# Substitutions in a minibinder against fucose mutarotase

The target is fucose mutarotase: MVVLKGVPALLSPELLFALARMGHGDEIVLADVNFPSSSICRGGPEEIRADGLGIPQLLEAVLQLLPLDTYVQSPAMVMELVPSDRKSGLLTPVWTSYQSILSRAGYEFSLGMGRFAFYERAKKAFAVVATGETALYGNLILKKGVLAPKDLC

The starting minibinder is: GSPRLRRLYREERRLERRIARLHAEIVRAGGDTAALQARLRALYARGERLERRISEQEERDAQ

A model of the two together, with the target as the first chain:
Amino acid sequence: MVVLKGVPALLSPELLFALARMGHGDEIVLADVNFPSSSICRGGPEEIRADGLGIPQLLEAVLQLLPLDTYVQSPAMVMELVPSDRKSGLLTPVWTSYQSILSRAGYEFSLGMGRFAFYERAKKAFAVVATGETALYGNLILKKGVLAPKDLC
Amino acid sequence: GSPRLRRLYREERRLERRIARLHAEIVRAGGDTAALQARLRALYARGERLERRISEQEERDAQ
């Protein structure tokens, strides 16, 4: 683990490198323990391990460095519940954490798409961060934006 | 729920198991995964259609 001024210590060197290499509009997935990260990453994305980290804590750290895209209404997206879970009234309290964190950073949060569309989008991501998050429906896609000139030195 | 809705949920569970097995095959593959990826994409498309059918049946049963 490398400790740098102004950089949250929980961000690994591999994750920092990926965040820096992403271009405007590239996406990164923060994946819960049930997401098929290794399979998805065989098709393109870099697989980054973040075992033992929760997604809310990781999201706070990532947002200190990663600007999100302001050319879209919601640069942060989760997977919709499958029909049987929606019918049963399954609660997703982790989404409340995401909404709070994103709102403090000035961003919108949305339901993005059904499970299979989510998987197809994830295959096109720059990277998938495989976390230790155990919450159901915890997977989160973030779209990188740009920094304004005043924020670049 | 209705017998038709229960059959659709069973079909959903079967499809999920097939998808999970295919994900595992992709991870273990020693070479090109293009054929496995095409099969996975077909199962995803089938899953999307099945979820639509389930939602429509849920609406009918609720009326």
């Amino acid at each position: 683990m490398v400790v740098l001024k102004g950089v949250p210590a929980l961000l690994s060197p591999e994750l920092l490198f990926a965040l820096a290499r992403m271009g405007h509009g590239d996406e990164i997935v923060l994946a819960d323990v049930n997401f098929p990260s290794s399979s998805i990453c065989r098709g393109g994305p870099e697989e980054i391990r973040a075992d033992g980290l929760g997604i809310p804590q990781l999201l706070e750290a990532v947002l200190q460095l990663l600007p999100l895209d302001t050319y879209v209404q919601s640069p942060a997206m989760v997977m919709e519940l499958v029909p049987s879970d929606r019918k049963s009234g399954l609660l997703t309290p982790v989404w409340t954490s995401y909404q709070s964190i994103l709102s403090r950073a000035g961003y919108e949060f949305s339901l993005g798409m059904g499970r299979f569309a989510f998987y197809e989008r994830a295959k096109k991501a720059f990277a998938v961060v495989a976390t230790g998050e155990t919450a159901l429906y915890g997977n989160l896609i973030l779209k990188k934006g740009v920094l304004a000139p005043k924020d670049l030195c | 729920g209705s017998p038709r809705l229960r059959r659709l949920y069973r079909e959903e569970r079967r499809l999920e198991r097939r998808i999970a097995r295919l994900h595992a095959e992709i991870v273990r593959a020693g070479g090109d995964t293009a054929a496995l990826q095409a099969r996975l994409r077909a199962l995803y498309a089938r899953g999307e259609r099945l979820e639509r059918r389930i939602s429509e049946q849920e609406e009918r049963d609720a009326q």

Every structure and every change in binding here is predicted by computation, not measured.

## E16G/I26M/Y44F/S55N

In the starting binder, Glu16 forms a salt bridge with target Arg115, Ile26 rests on target Ser39 and Arg42, Tyr44 covers target Phe116, Tyr119 and Glu120, and Ser55 grazes target Arg86. How does E16G/I26M/Y44F/S55N look for binding?

Poor; predicted binding deteriorates sharply, and the binder cannot be placed reliably. Glycine removes a charge and tends to loosen helices, though any of the four substitutions could contribute.

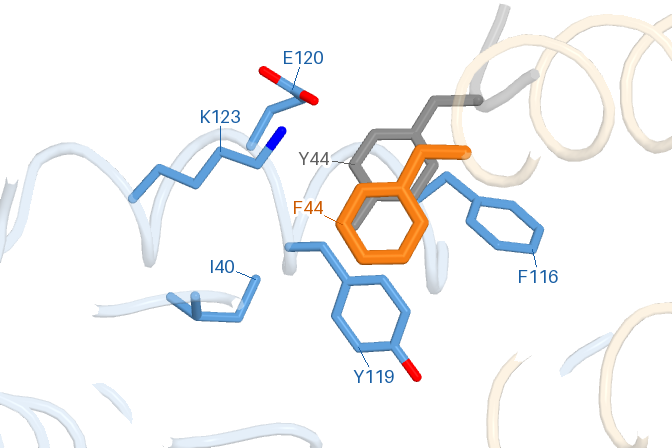
Y44F is shown near target Phe116, Tyr119 and Glu120, with the old side chain gray, the new one orange and target residues blue. Throughout, dashed lines are the polar contacts of just the one model drawn; the description keeps to bonds found in a majority of the models.

## H23F/I26M/L40V/E48L

The binder's His23 touches target Pro36 and hydrogen-bonds to target Ser39, which binder Ile26 also contacts. Binder Leu40 brushes target Lys123, and binder Glu48 lies against target Phe116. Could H23F/I26M/L40V/E48L weaken the interaction?

Yes, it is predicted to weaken it greatly, leaving no dependable pose. Phenylalanine cannot make histidine's hydrogen bond, which is one possible cause among several.

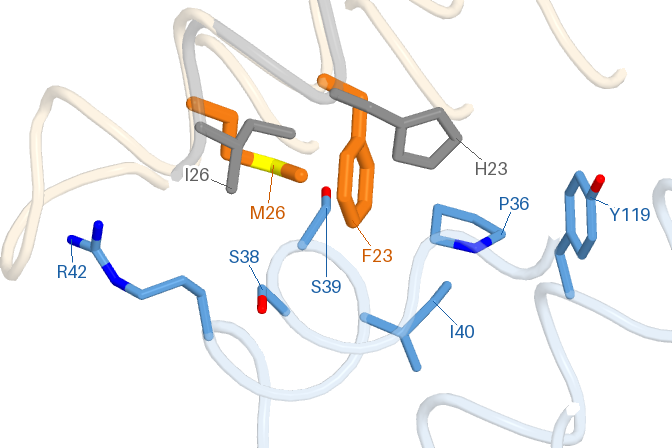
H23F and I26M are laid onto the earlier design's pose, near target Pro36, Ser39 and Arg42.

## R41S

Arg41, in the binder's second helix, only just reaches target Glu120. Is R41S likely to be harmful to binding?

No, the predicted benefit is large, and this variant becomes the running best. Ser41 hydrogen-bonds to target Glu120 and Lys123. The binder's Thr33 and Gln37 also gain hydrogen bonds to the target backbone, although its Glu48 leaves target Phe116 and its Glu58 loses a salt bridge to target Arg86. A small hydroxyl side chain probably fits beside the target's lysine better than a long, positive one.

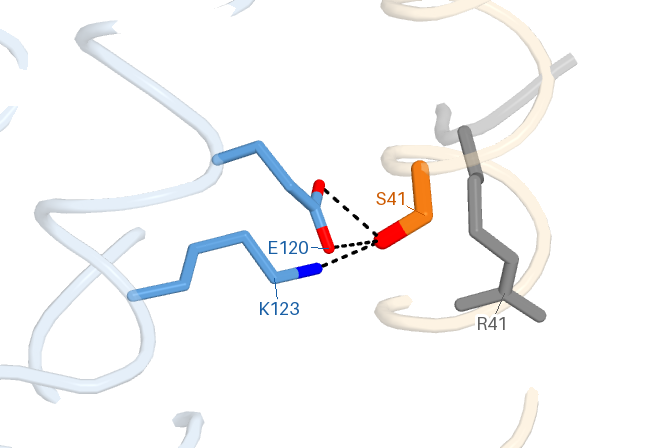
R41S is shown with target Glu120 and Lys123.

## I19Q/S41Y/E51D/I54F

Binder Ser41 holds those new bonds, while Ile19 meets target Phe116, Glu51 pairs with target Arg115, and Ile54 sits on target Pro83. If I19Q/S41Y/E51D/I54F were made, would you expect a stronger or weaker binder?

Much weaker, by prediction. Gln19 has no stable contact, and Tyr41 leans on target Glu120 and Lys123 without hydrogen bonds. Asp51 keeps the salt bridge and Phe54 stays on the proline, so suspicion falls on the first two substitutions, though neither is isolated.

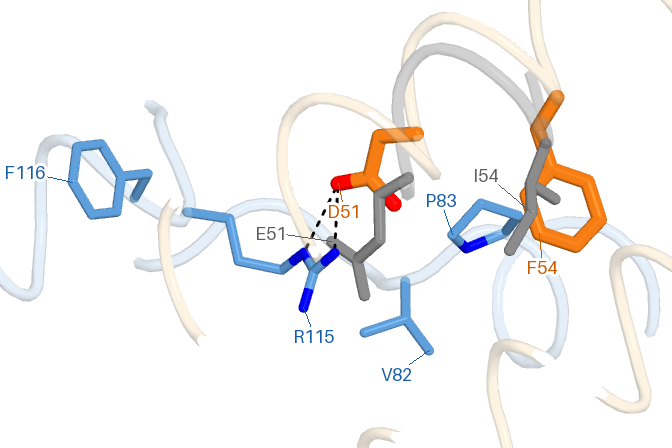
E51D and I54F are shown near target Pro83, Arg115 and Phe116.

## Q37D

The binder's Gln37 hydrogen-bonds to target Lys123 and the backbone of target Ser39, and touches target Gly43. How does Q37D stack up against the running best?

Behind it on predicted binding. Asp37 hardly reaches target Gly43 and Lys123, and binder Thr33 loses its bond to target Arg42. Aspartate is shorter and its side chain cannot donate a hydrogen bond, which probably matters in this setting.

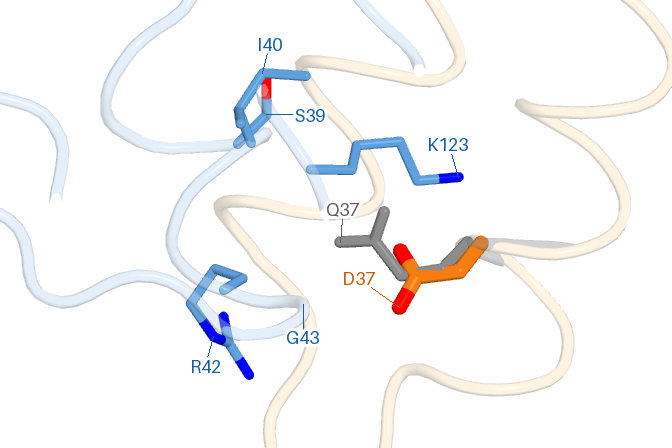
Q37D is shown near target Ser39, Gly43 and Lys123.

## G1D/E58N

Gly1, at the binder's tip, has no lasting target contact, and Glu58, late in its second helix, rests on target Pro83. How does G1D/E58N look for binding?

Promising: predicted binding improves, and both substitutions are carried forward. Asp1 forms a salt bridge with target Lys87, while Asn58 merely skims target Pro83 and Lys87. The new charge pair is a plausible reason, but the two effects cannot be separated.

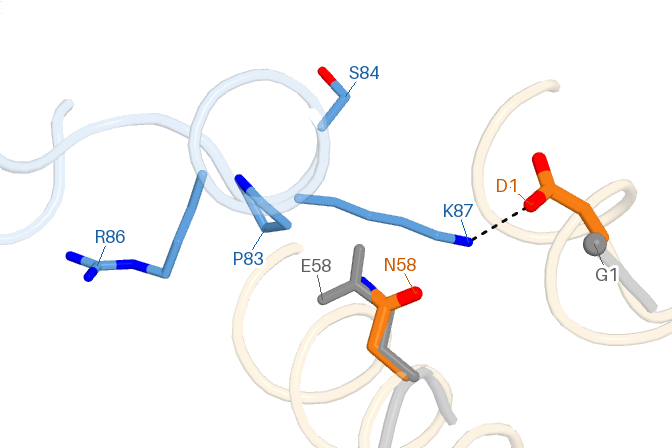
G1D and E58N are shown near target Pro83 and Lys87.

## I19V/G31A/Q37M/G47P

Binder Ile19 and, faintly, Gly47 touch target Phe116. In the binder's loop, the Gly31 backbone bonds to target Arg42, while binder Gln37 bonds to target Ser39 and Lys123. Could I19V/G31A/Q37M/G47P weaken the interaction?

Yes, a severe weakening is predicted, with no trustworthy pose. Proline may break the second helix and methionine lacks glutamine's polar amide, but the blame cannot be apportioned.

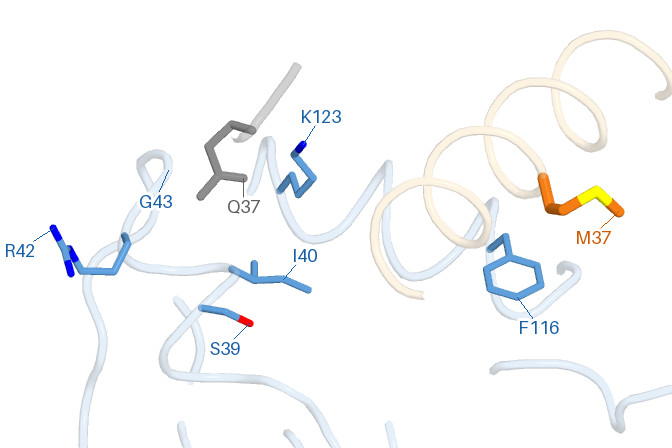
Q37M is laid onto the earlier design's pose, near target Ser39, Gly43 and Lys123.

## A29D

Ala29, in the loop between the binder's helices, hydrogen-bonds through its backbone to target Arg42. Is A29D likely to be harmful?

Yes, it is predicted to harm binding. Asp29 makes no steady contact despite the nearby positive charge, and binder Ile26, Gly31 and Thr33 lose their hydrogen bonds to that arginine too. The loop seems to hold it through backbone shape, which aspartate may disturb.

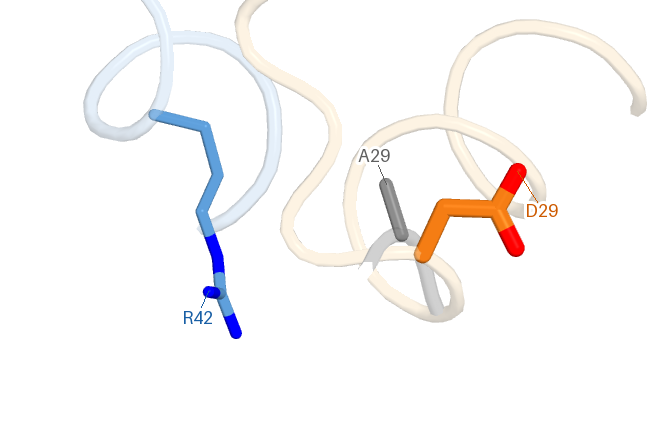
A29D is shown with target Arg42.

## L40K

Leu40, in the binder's second helix, makes only glancing contact with target Lys123. Would L40K give a stronger or weaker binder?

Far weaker in the prediction, and no convincing pose emerges. The new lysine may repel the target's, or leucine may be needed to hold the binder's helices together.

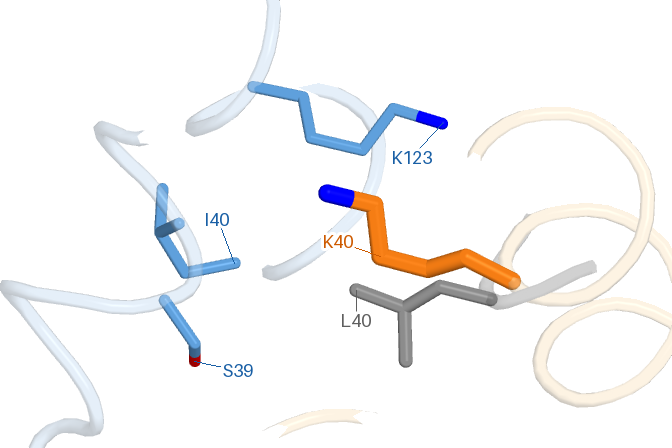
L40K is shown near target Ser39, Ile40 and Lys123.

## Y44A

The binder's Tyr44 spreads across target Phe116, Tyr119, Glu120 and Lys123. How does Y44A stack up against the running best?

Behind it on computed binding. Ala44 reaches only target Phe116 and Glu120, and the pose shifts: binder Glu12 and Glu16 move onto target Phe116, while binder Asp1 loses its salt bridge. The broad ring probably helps set how the binder sits.

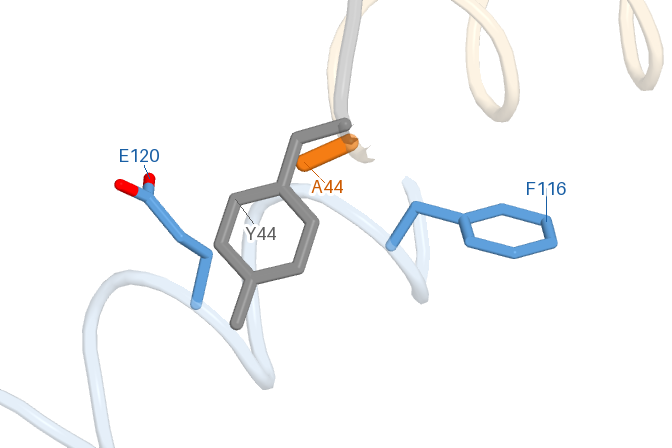
Y44A is shown near target Phe116 and Glu120, with the old binder laid onto the new pose.

## I26E

Ile26, near the end of the binder's first helix, nestles against target Ser39 and Arg42, its backbone bonding to the latter. How does I26E look for binding?

Poor; modelled binding deteriorates. Glu26 keeps the arginine contacts and hydrogen-bonds to target Ser39, but binder Thr33 and Gln37 lose their bonds to the target backbone. The new polar contact apparently fails to repay the disturbance around it.

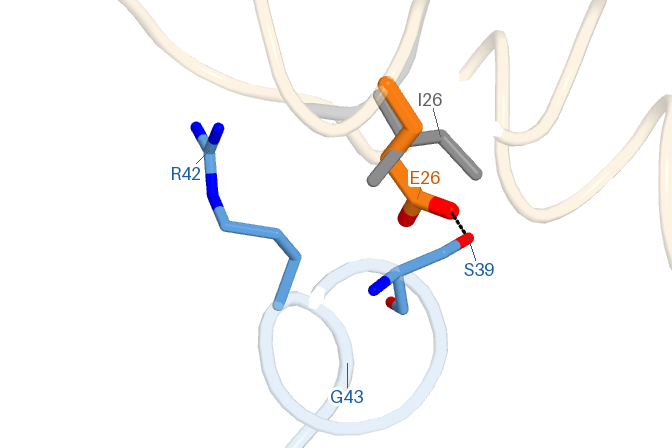
I26E is shown with target Ser39, Arg42 and Gly43.

## I26Y

The same binder isoleucine, lying against target Ser39 and Arg42, now becomes aromatic. Could I26Y weaken the interaction?

Yes, and the predicted loss is large. Tyr26 touches both residues and bonds to the backbone of target Gly43, yet binder Gly31 and Thr33 lose their hold on target Arg42. Both replacements suggest that compact isoleucine lets the neighboring loop seat properly.

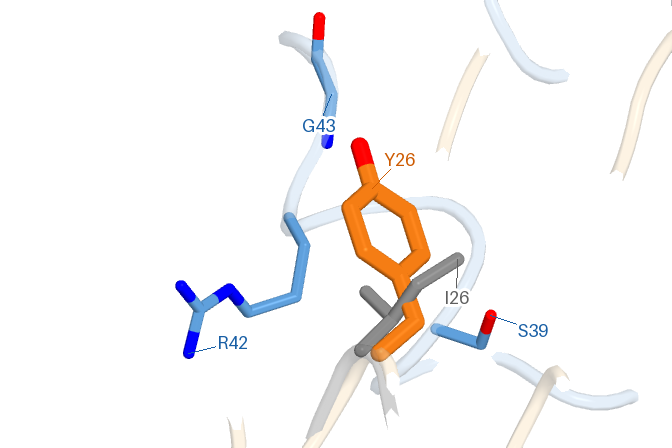
I26Y is shown with target Ser39, Arg42 and Gly43.

## T33I/Q37D

The binder's Thr33 touches target Arg42 and bonds to its backbone, while binder Gln37 bonds to target Ser39 and Lys123. Is T33I/Q37D likely to be harmful?

No, it is predicted to be about neutral, and the running best stays. Ile33 rests on target Arg42 without the hydrogen bond, and Asp37 forms a salt bridge with target Lys123. Since Q37D alone is unfavorable in an earlier background, isoleucine may help aspartate find this partner.

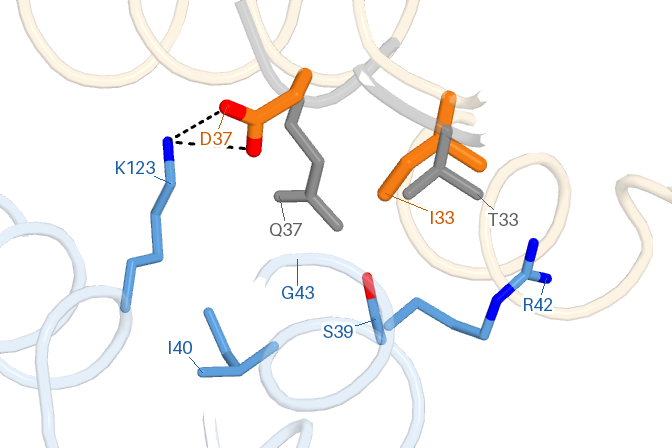
T33I and Q37D are shown near target Arg42 and Lys123.

## T33I/Q37D/E51D/N58I

Binder Thr33 and Gln37, with the same contacts, change again. So do binder Glu51, which touches target Pro83 and Phe116 and pairs with target Arg115, and binder Asn58, which skims target Pro83 and Lys87. Would you expect T33I/Q37D/E51D/N58I to bind more strongly or more weakly?

More strongly, by prediction, and all four enter the running best. Ile33 and Asp37 behave as before, Asp51 retains the salt bridge, and Ile58 settles against target Pro83 and Lys87. Comparison with the previous trial points to E51D and N58I jointly, perhaps through the added nonpolar packing.

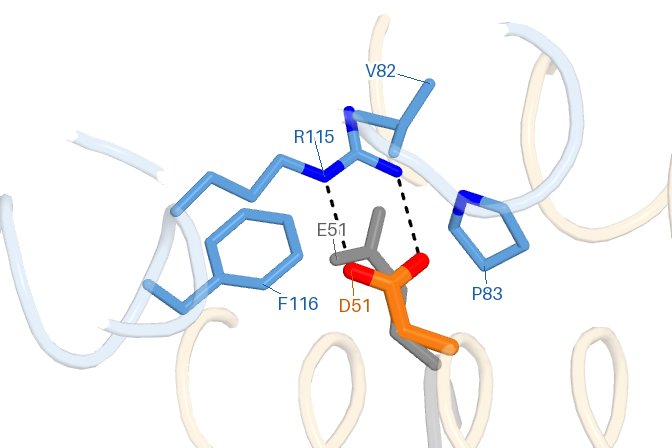
E51D is shown near target Pro83, Arg115 and Phe116.

## G31Y/D51E

The backbone of binder Gly31 bonds to target Arg42, and binder Asp51 contacts target Pro83 and Arg115. How does G31Y/D51E stack up against the running best?

Far behind it on predicted binding, with no reliable placement. Earlier designs tolerate Glu51, so the likelier cause is tyrosine, in a turn that may need glycine's flexibility.

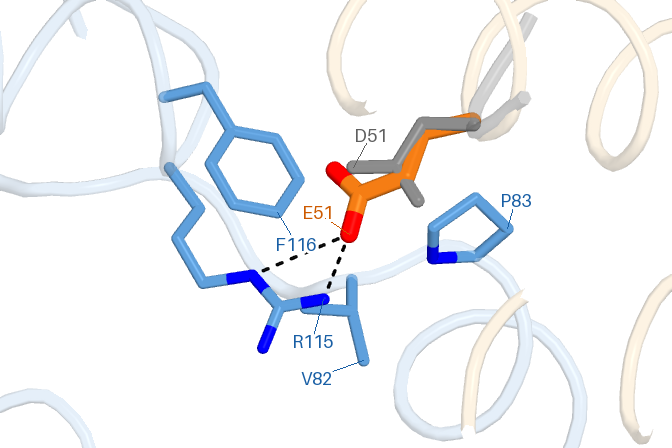
D51E is shown near target Pro83 and Arg115.

## D1P

The binder's Asp1 forms a salt bridge with target Lys87. How does D1P look for binding?

Unremarkable, with predicted binding about unchanged, so Asp1 stays. Pro1 has no steady contact, suggesting that this terminal salt bridge is worth little, at least now that binder Ile58 touches the same lysine.

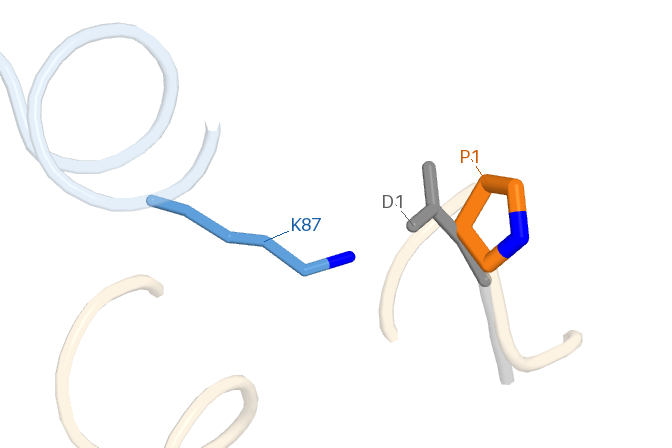
D1P is shown with target Lys87.

## G47W

Gly47, within the binder's second helix, scarcely touches target Phe116. Could G47W weaken the interaction?

Yes, it is predicted to weaken it greatly. There is no dependable pose to explain why, but tryptophan may simply be too large for the space.

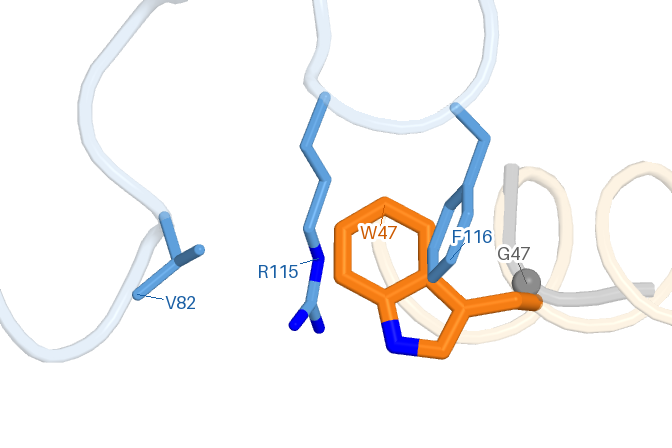
G47W is laid onto the earlier design's pose, near target Val82, Arg115 and Phe116.

## The overall best and what the target wants

The best design carries G1D/T33I/Q37D/R41S/E51D/E58I and is predicted to bind far better than the start, with a confidently modelled interface: DSPRLRRLYREERRLERRIARLHAEIVRAGGDIAALDARLSALYARGERLDRRISEQIERDAQ

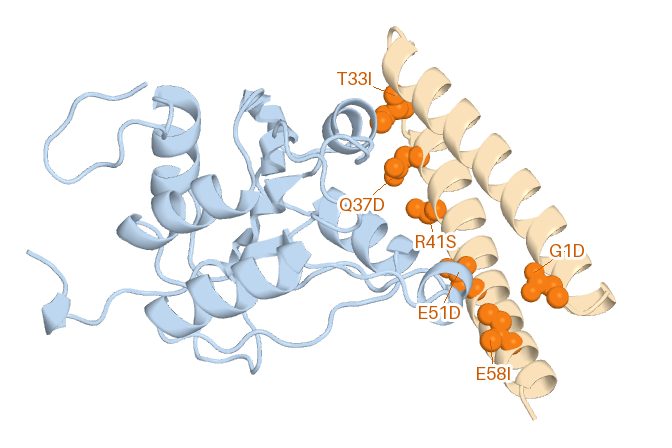
The final complex shows the target in pale blue and the binder in pale orange, with side chains that differ from the start as orange spheres.

Around target Phe116, Glu120 and Lys123, the predictions favor a binder with a small hydrogen-bonding Ser41 and a broad aromatic Tyr44, supported by nonpolar Ile19. At target Ser39 and Arg42, they favor keeping the binder's polar His23, compact Ile26 and the loop backbone of Ala29 and Gly31. Binder position 37 can be glutamine, or aspartate when accompanied by Ile33. Acidic binder residues at 12, 16 and 51 suit target Arg115, and isoleucines at 54 and 58 suit target Pro83.

The predictions disfavor binders with aspartate at 29, glutamate or tyrosine at 26, lysine at 40, arginine at 41, alanine at 44 or tryptophan at 47. Even a position that hardly touches the target can be sensitive, and a new hydrogen bond may cost more in neighboring contacts than it adds.